Designing a nanobody against a YCII-related protein

The target is a YCII-related domain-containing protein from Hydnum rufescens UP504, possibly just one domain of it.

Target sequence: MSDALSKHLFLVYAPDLTDPDAFARRMAARERHVANAATLGAKGFIKVGGALLTPESITGGERKLIGSTLIVESTDIESVRKVIEADIYYTSNVWDPKALVITPFLASKI

The binder is a nanobody (VHH), numbered sequentially along its chain rather than by an antibody scheme.

Starting design: QVQLQESGGGLVQAGGSLRLSCAASGSTFSNLDMGWYRQAPGKQREFVAISFGKELAYAGSVKGRFTISRDNAKNTVYLQMNSLEPEDTAVYYCNVMLQIDDYWGQGTQVTVSA

Co-folded model of the target and the binder:
């Protein structure tokens, strides 16, 4: 029988909205987002987190923030979705809800 | 480790102007992403303006009145504050975003009298 309390890893890929004011909304919300992420990291929910940049950001082109990604641990995908949708980046229209991807993640040993 | 030195705060009458400066030192990185935040008494610190790469962004409450600019050779960011209002009274903090860390100055007081 499966163990309902088993933990799984999930990838969260959260692109930002691209309207002209999206970056300002991200910056206005950032401190509260980082504080929540720190709390979730301390609870063991977030394993990896960070902001995404355009490829040009590392090849001498224009630096630009384009989203966030997380690797998280939880019992089921709906629990992950609830946490993500409660994040100020979601509720303040920083992340694009139509582009959000949450999917189970099988880690490899490297 | 980055060290930040803010200057330019003070007391000014409503409608007046101030220019804040913040110099970053102790980093081997050039072209740092730098910005300004502020904290009024009894409130949480809030975003004011940022220069990230070539992108500039402003909080809605200051857009059109404040202008951020930078001197990349000096790793210095400036905040020109025009048409100041009493609601702009706060401690203004310089911020540098460097990889996974934020660096903060000690802040400079701006007081706008009616």

The site spans a helical stretch of the target, D21 to R32, and a loop, E62 to L65. At the start, binder F47, I50, F52, E55 and A57 cover a nonpolar patch formed by target F23, A24, M27 and A28. Binder D33, R45, K63 and D102 form salt bridges with target R63, E31, D21 and R30, respectively. All structures and binding effects here are computed predictions, not experimental findings. Each round changes the working design, the best one so far, and is compared with it.

Round 1. We enter G53S and K54S in CDR2, and predicted binding improves. The old glycine and lysine only graze the target loop. Binder S53 now rests against target R63 and hydrogen-bonds to its backbone, while binder S54 hydrogen-bonds to target E62. Small hydroxyl side chains plausibly suit this polar loop, even though binder F52 loses contact with target L53 and K64. Both changes are carried forward.

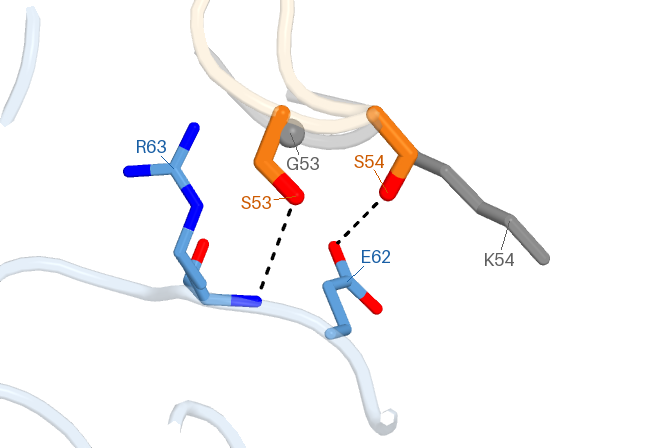
G53S and K54S beside target E62 and R63, with old side chains gray, new ones orange and target residues blue. The close-ups each come from a single predicted structure, whose polar contacts are dashed; the text goes by what most predictions agree on, which may be fewer bonds.

Round 2. Against the working design, N31P in CDR1 with E55T in CDR2 likely wins on predicted binding. Binder residue 31 hardly reaches target R63 in either form, and threonine lies against target F23 as glutamate did, while binder I50 loses its contact with F23. These contacts do not explain the gain, though removing a negative charge near target E62 may help. Both changes are kept.

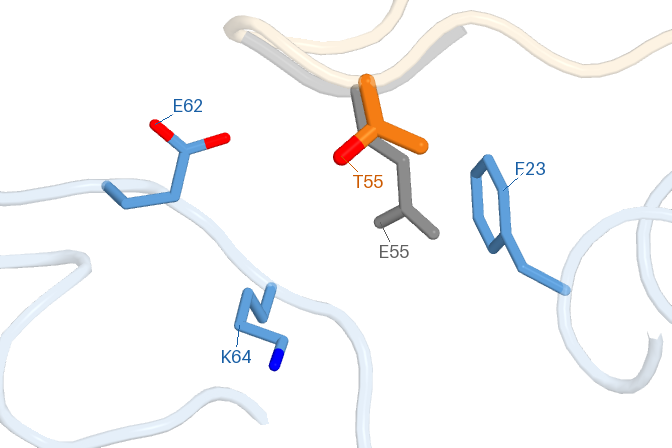
E55T with target F23, E62 and K64.

Round 3. With I100L in CDR3, modelled binding is better than that of the working design. Isoleucine only brushes target R30. Leucine packs against target A51, and its backbone hydrogen-bonds to R30. Moving the branch one carbon farther from the backbone probably lets this part of CDR3 settle against the target. L100 joins the working design.

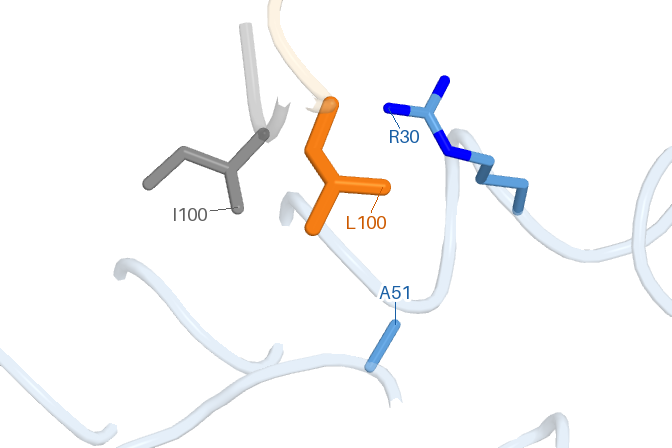
I100L with target R30 and A51.

Round 4. Swap in D102R in CDR3, and the nanobody is predicted to be a much weaker binder. Aspartate forms a salt bridge with target R30, whereas arginine puts a positive charge beside it. Binder M97 and L100 also lose their contacts with R30, and the bridge from binder D33 to target R63 breaks. Repulsion is the likely trigger, and D102 stays.

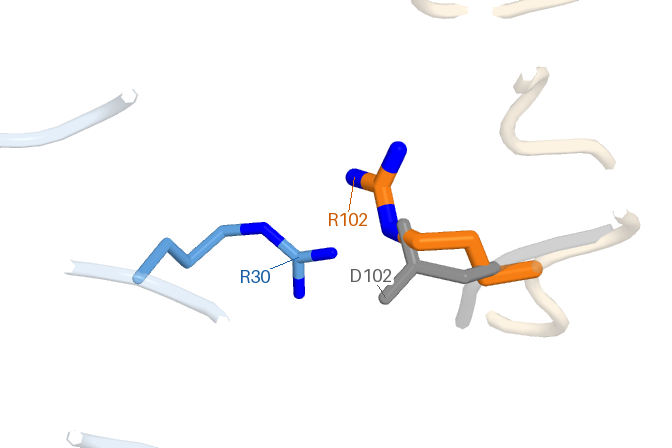
D102R with target R30.

Round 5. For S53T with D102E, the forecast is greatly weakened binding. Both changes are conservative: threonine keeps the hydrogen bond to the backbone of target R63, and glutamate keeps the bridge to target R30. However, binder L100 loses its hold on target R30 and A51. The longer acid may displace CDR3, but this pair cannot separate the two effects. Neither is kept.

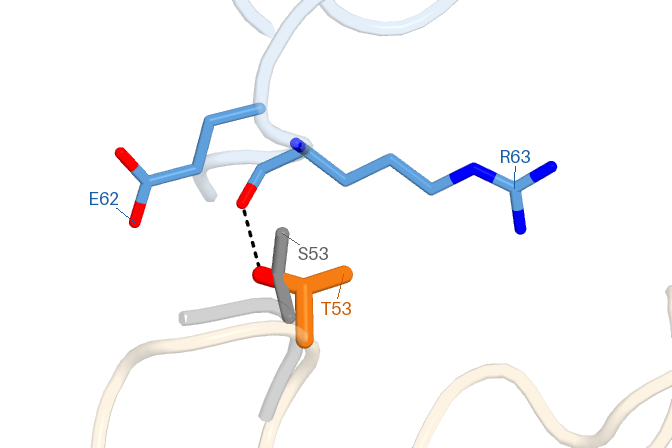
S53T with target E62 and R63.

Round 6. After I50L in CDR2, computed affinity stands below that of the working design. Isoleucine contacts target M27, and leucine contacts both M27 and F23. The contacts do not account for the loss, a reminder that touching more of the target need not help. I50 stays.

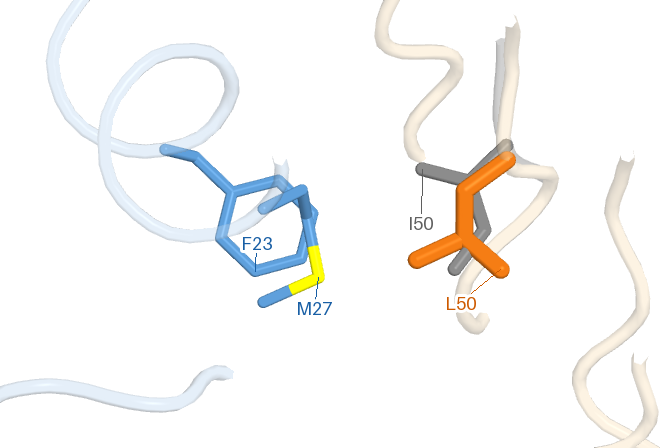
I50L with target F23 and M27.

Round 7. We enter F52R with D102E, and predicted binding deteriorates sharply. In the working design, binder F52 lies against target F23, R63 and L65, and binder D102 pairs with target R30. The variant cannot be placed reliably on the target, so its contacts are unknown. Arginine seems ill suited to two nonpolar neighbours and a positive one, but D102E may share the blame. Both are dropped.

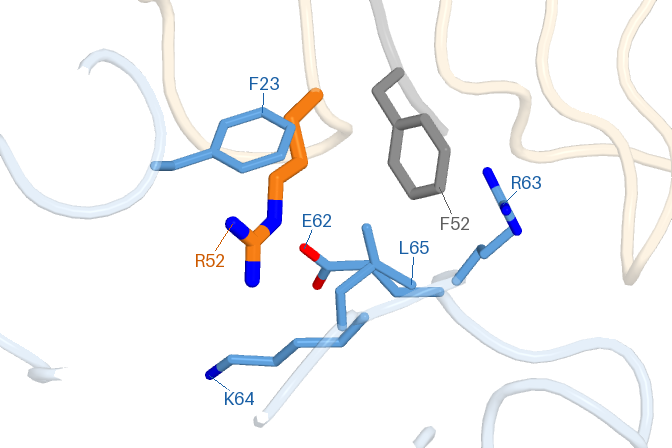
F52R with target F23 and loop residues E62 to L65.

Round 8. Against the working design, P31N with S54K likely ties on predicted binding. Both restore starting residues. Binder residue 31 remains marginal to target R63, and lysine touches target E62 without serine's hydrogen bond. Unless the two effects cancel, this suggests that S53 and T55 supply most of the gains in rounds 1 and 2. The working design keeps P31 and S54.

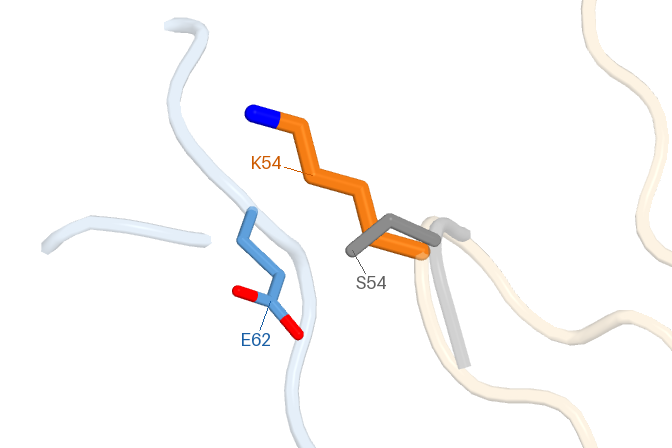
S54K with target E62.

Round 9. With F52L, modelled binding is far worse than that of the working design. Leucine still reaches target F23 and L65 but no longer meets R63, and binder S53 loses its hydrogen bond to the R63 backbone. Binder T55 picks up such a bond, apparently without compensating. The broad aromatic ring seems needed to span helix and loop, so F52 stays.

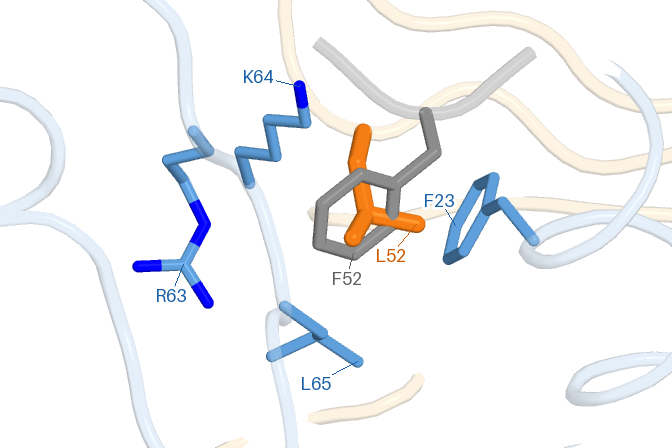
F52L with target F23, R63, K64 and L65.

Round 10. Swap in S53A and D102P, and the expected result is a far weaker binder. Alanine has no hydroxyl to offer the backbone of target R63, and proline gives up the bridge to target R30 without finding a stable contact. Binder L100 also comes away from target R30 and A51. Either change could be costly, and neither is kept.

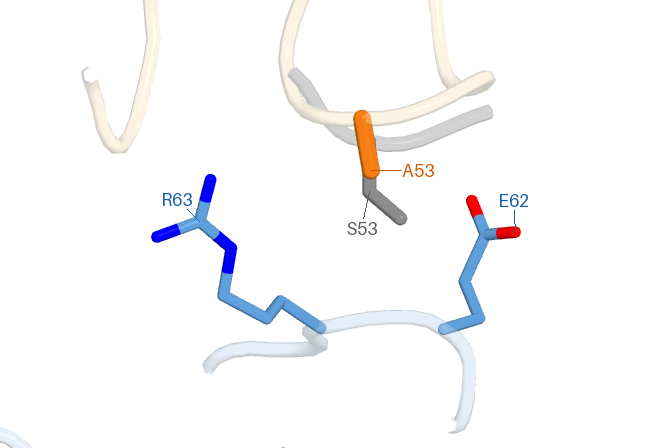
S53A with target E62 and R63.

Round 11. The prediction for S53W with Y58F, both in CDR2, is weakened binding. Tryptophan leans on target R63 but lacks serine's bond to its backbone, and binder S54 and T55 both lose hydrogen bonds to target E62. Binder residue 58 scarcely touches target A24 in either form, so disruption at the loop is the likelier cause. Both changes are discarded.

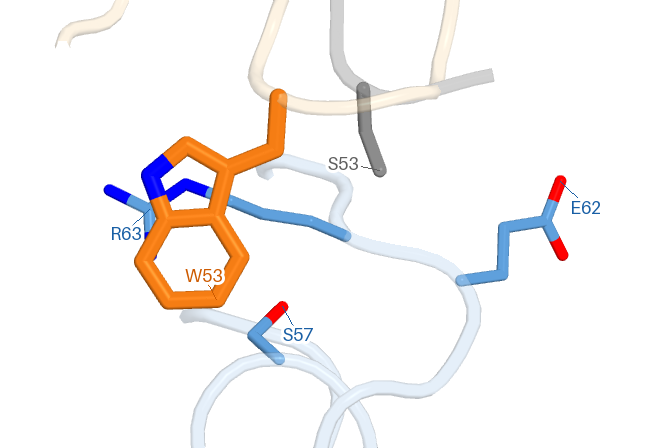
S53W with target S57, E62 and R63.

Round 12. After F52I and S53I, computed affinity stands far below that of the working design. Binder I52 keeps target F23 and R63 but loses L65, while binder I53 touches R63 without the hydrogen bond. As in round 9, an aliphatic residue covers only part of what phenylalanine does, although here either change could drive the loss. Neither is carried forward.

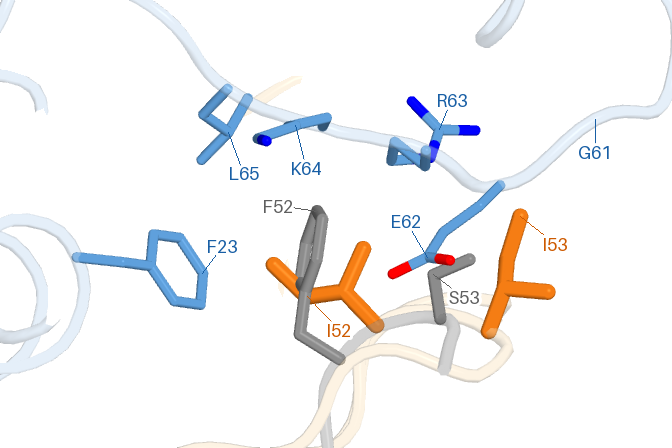
F52I and S53I with target F23 and G61 to L65.

Round 13. We enter Y58E with L100F, and predicted binding deteriorates. Binder residue 58 again only skims target A24, though neighbouring A57 loses its contact there. Phenylalanine at 100 makes no lasting contact, giving up both target A51 and the backbone hydrogen bond to target R30. The ring may fit poorly where leucine sits, but the added charge could also matter. The working design stands.

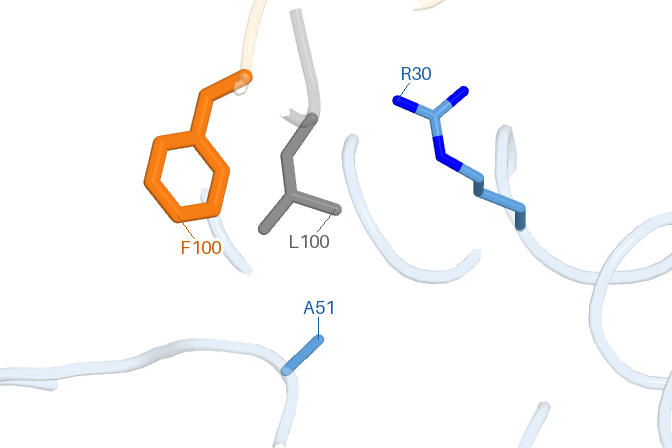
L100F with target R30 and A51.

Round 14. Against the working design, S53L likely loses on predicted binding, and by a wide margin. Leucine retains contact with target R63 but cannot replace the hydroxyl's bond to its backbone, and binder S54 and T55 lose their bonds to target E62. This lone change shows that position 53 matters in its own right, probably through these polar contacts. Bulk alone is not the explanation, since the larger tryptophan in round 11 accompanies a smaller loss. S53 stays.

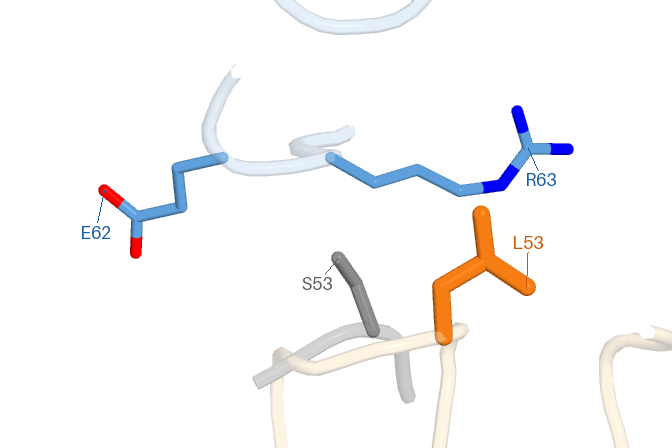
S53L with target E62 and R63.

Round 15. With L100A and D102Y, modelled binding is much worse than that of the working design. Alanine holds neither target R30 nor A51, and tyrosine trades the R30 salt bridge for packing against target E31. CDR3 thus loses both of its polar links to R30, a plausible reason for the drop. Both changes are set aside.

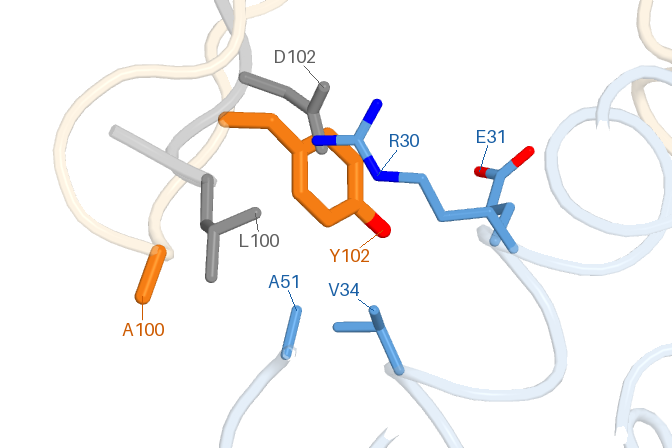
D102Y and L100A with target R30, E31, V34 and A51.

Round 16. Swap in I50M and S53T, and the nanobody is predicted to be a weaker binder. Methionine contacts target M27 as isoleucine does. Threonine hydrogen-bonds to target R63, but no longer to its backbone, and binder S54 and T55 lose their bonds to target E62. The loss is milder than in round 5, which also includes S53T, hinting that D102E contributes there. Neither change is kept.

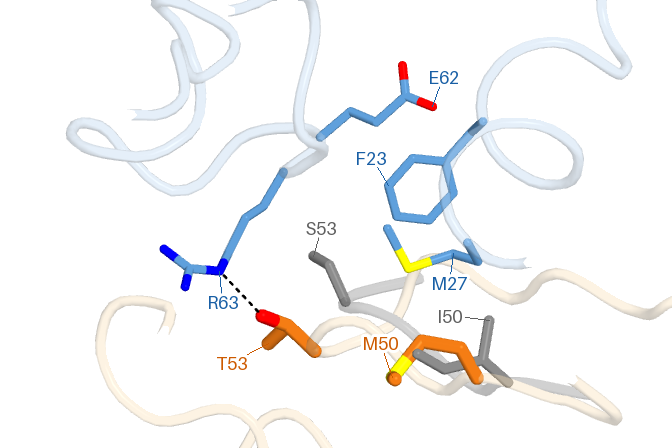
S53T and I50M with target F23, M27, E62 and R63.

Round 17. For S53G with L100I, the forecast is weakened binding. Both are returns to starting residues. Glycine makes only glancing contact with target R63, the bonds from binder S54 and T55 to target E62 disappear, and isoleucine lets go of target R30 and A51. This agrees with rounds 1 and 3, and S53 and L100 stay.

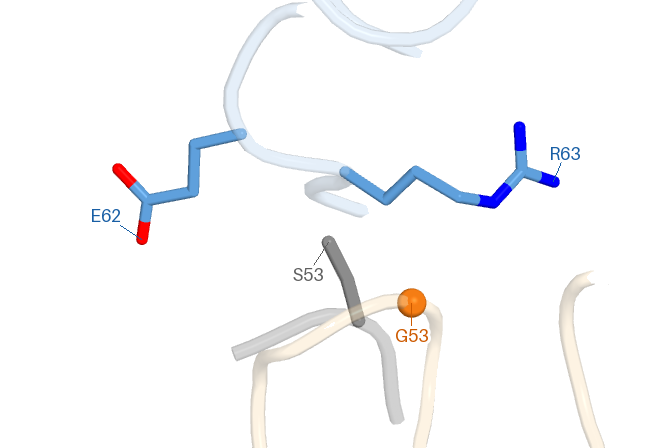
S53G with target E62 and R63.

The best design overall is the one from round 3, carrying N31P, G53S, K54S, E55T and I100L. It is predicted to bind far better than the start, and its interface is modelled with confidence.

Final design: QVQLQESGGGLVQAGGSLRLSCAASGSTFSPLDMGWYRQAPGKQREFVAISFSSTLAYAGSVKGRFTISRDNAKNTVYLQMNSLEPEDTAVYYCNVMLQLDDYWGQGTQVTVSA

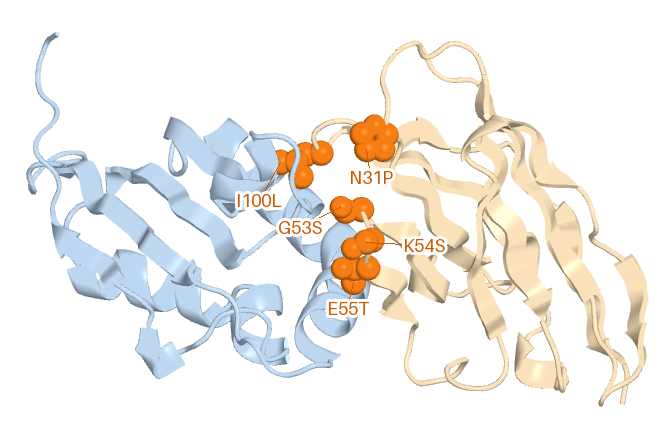
The whole final complex, with the target pale blue, the binder pale orange and side chains that differ from the start as orange spheres.

What does this target want from a binder? In CDR2, the predictions favor phenylalanine at 52 to span target F23, R63 and L65, serine at 53 to bond to the R63 backbone, isoleucine at 50 against target M27, and probably threonine at 55 beside target F23 and E62. In CDR3, they favor leucine at 100 to reach target A51 and R30, and the short acid aspartate at 102 to pair with R30. Binder positions 31 and 54 appear more tolerant. Binder D33, R45, F47, A57, K63, M97 and W104 complete the interface but are never varied.

The predictions argue against a positive charge facing target R30, loss of the ring at binder 52, and nonpolar residues at binder 53. Even close substitutes deserve caution, since isoleucine and leucine are not interchangeable at binder 50 or 100.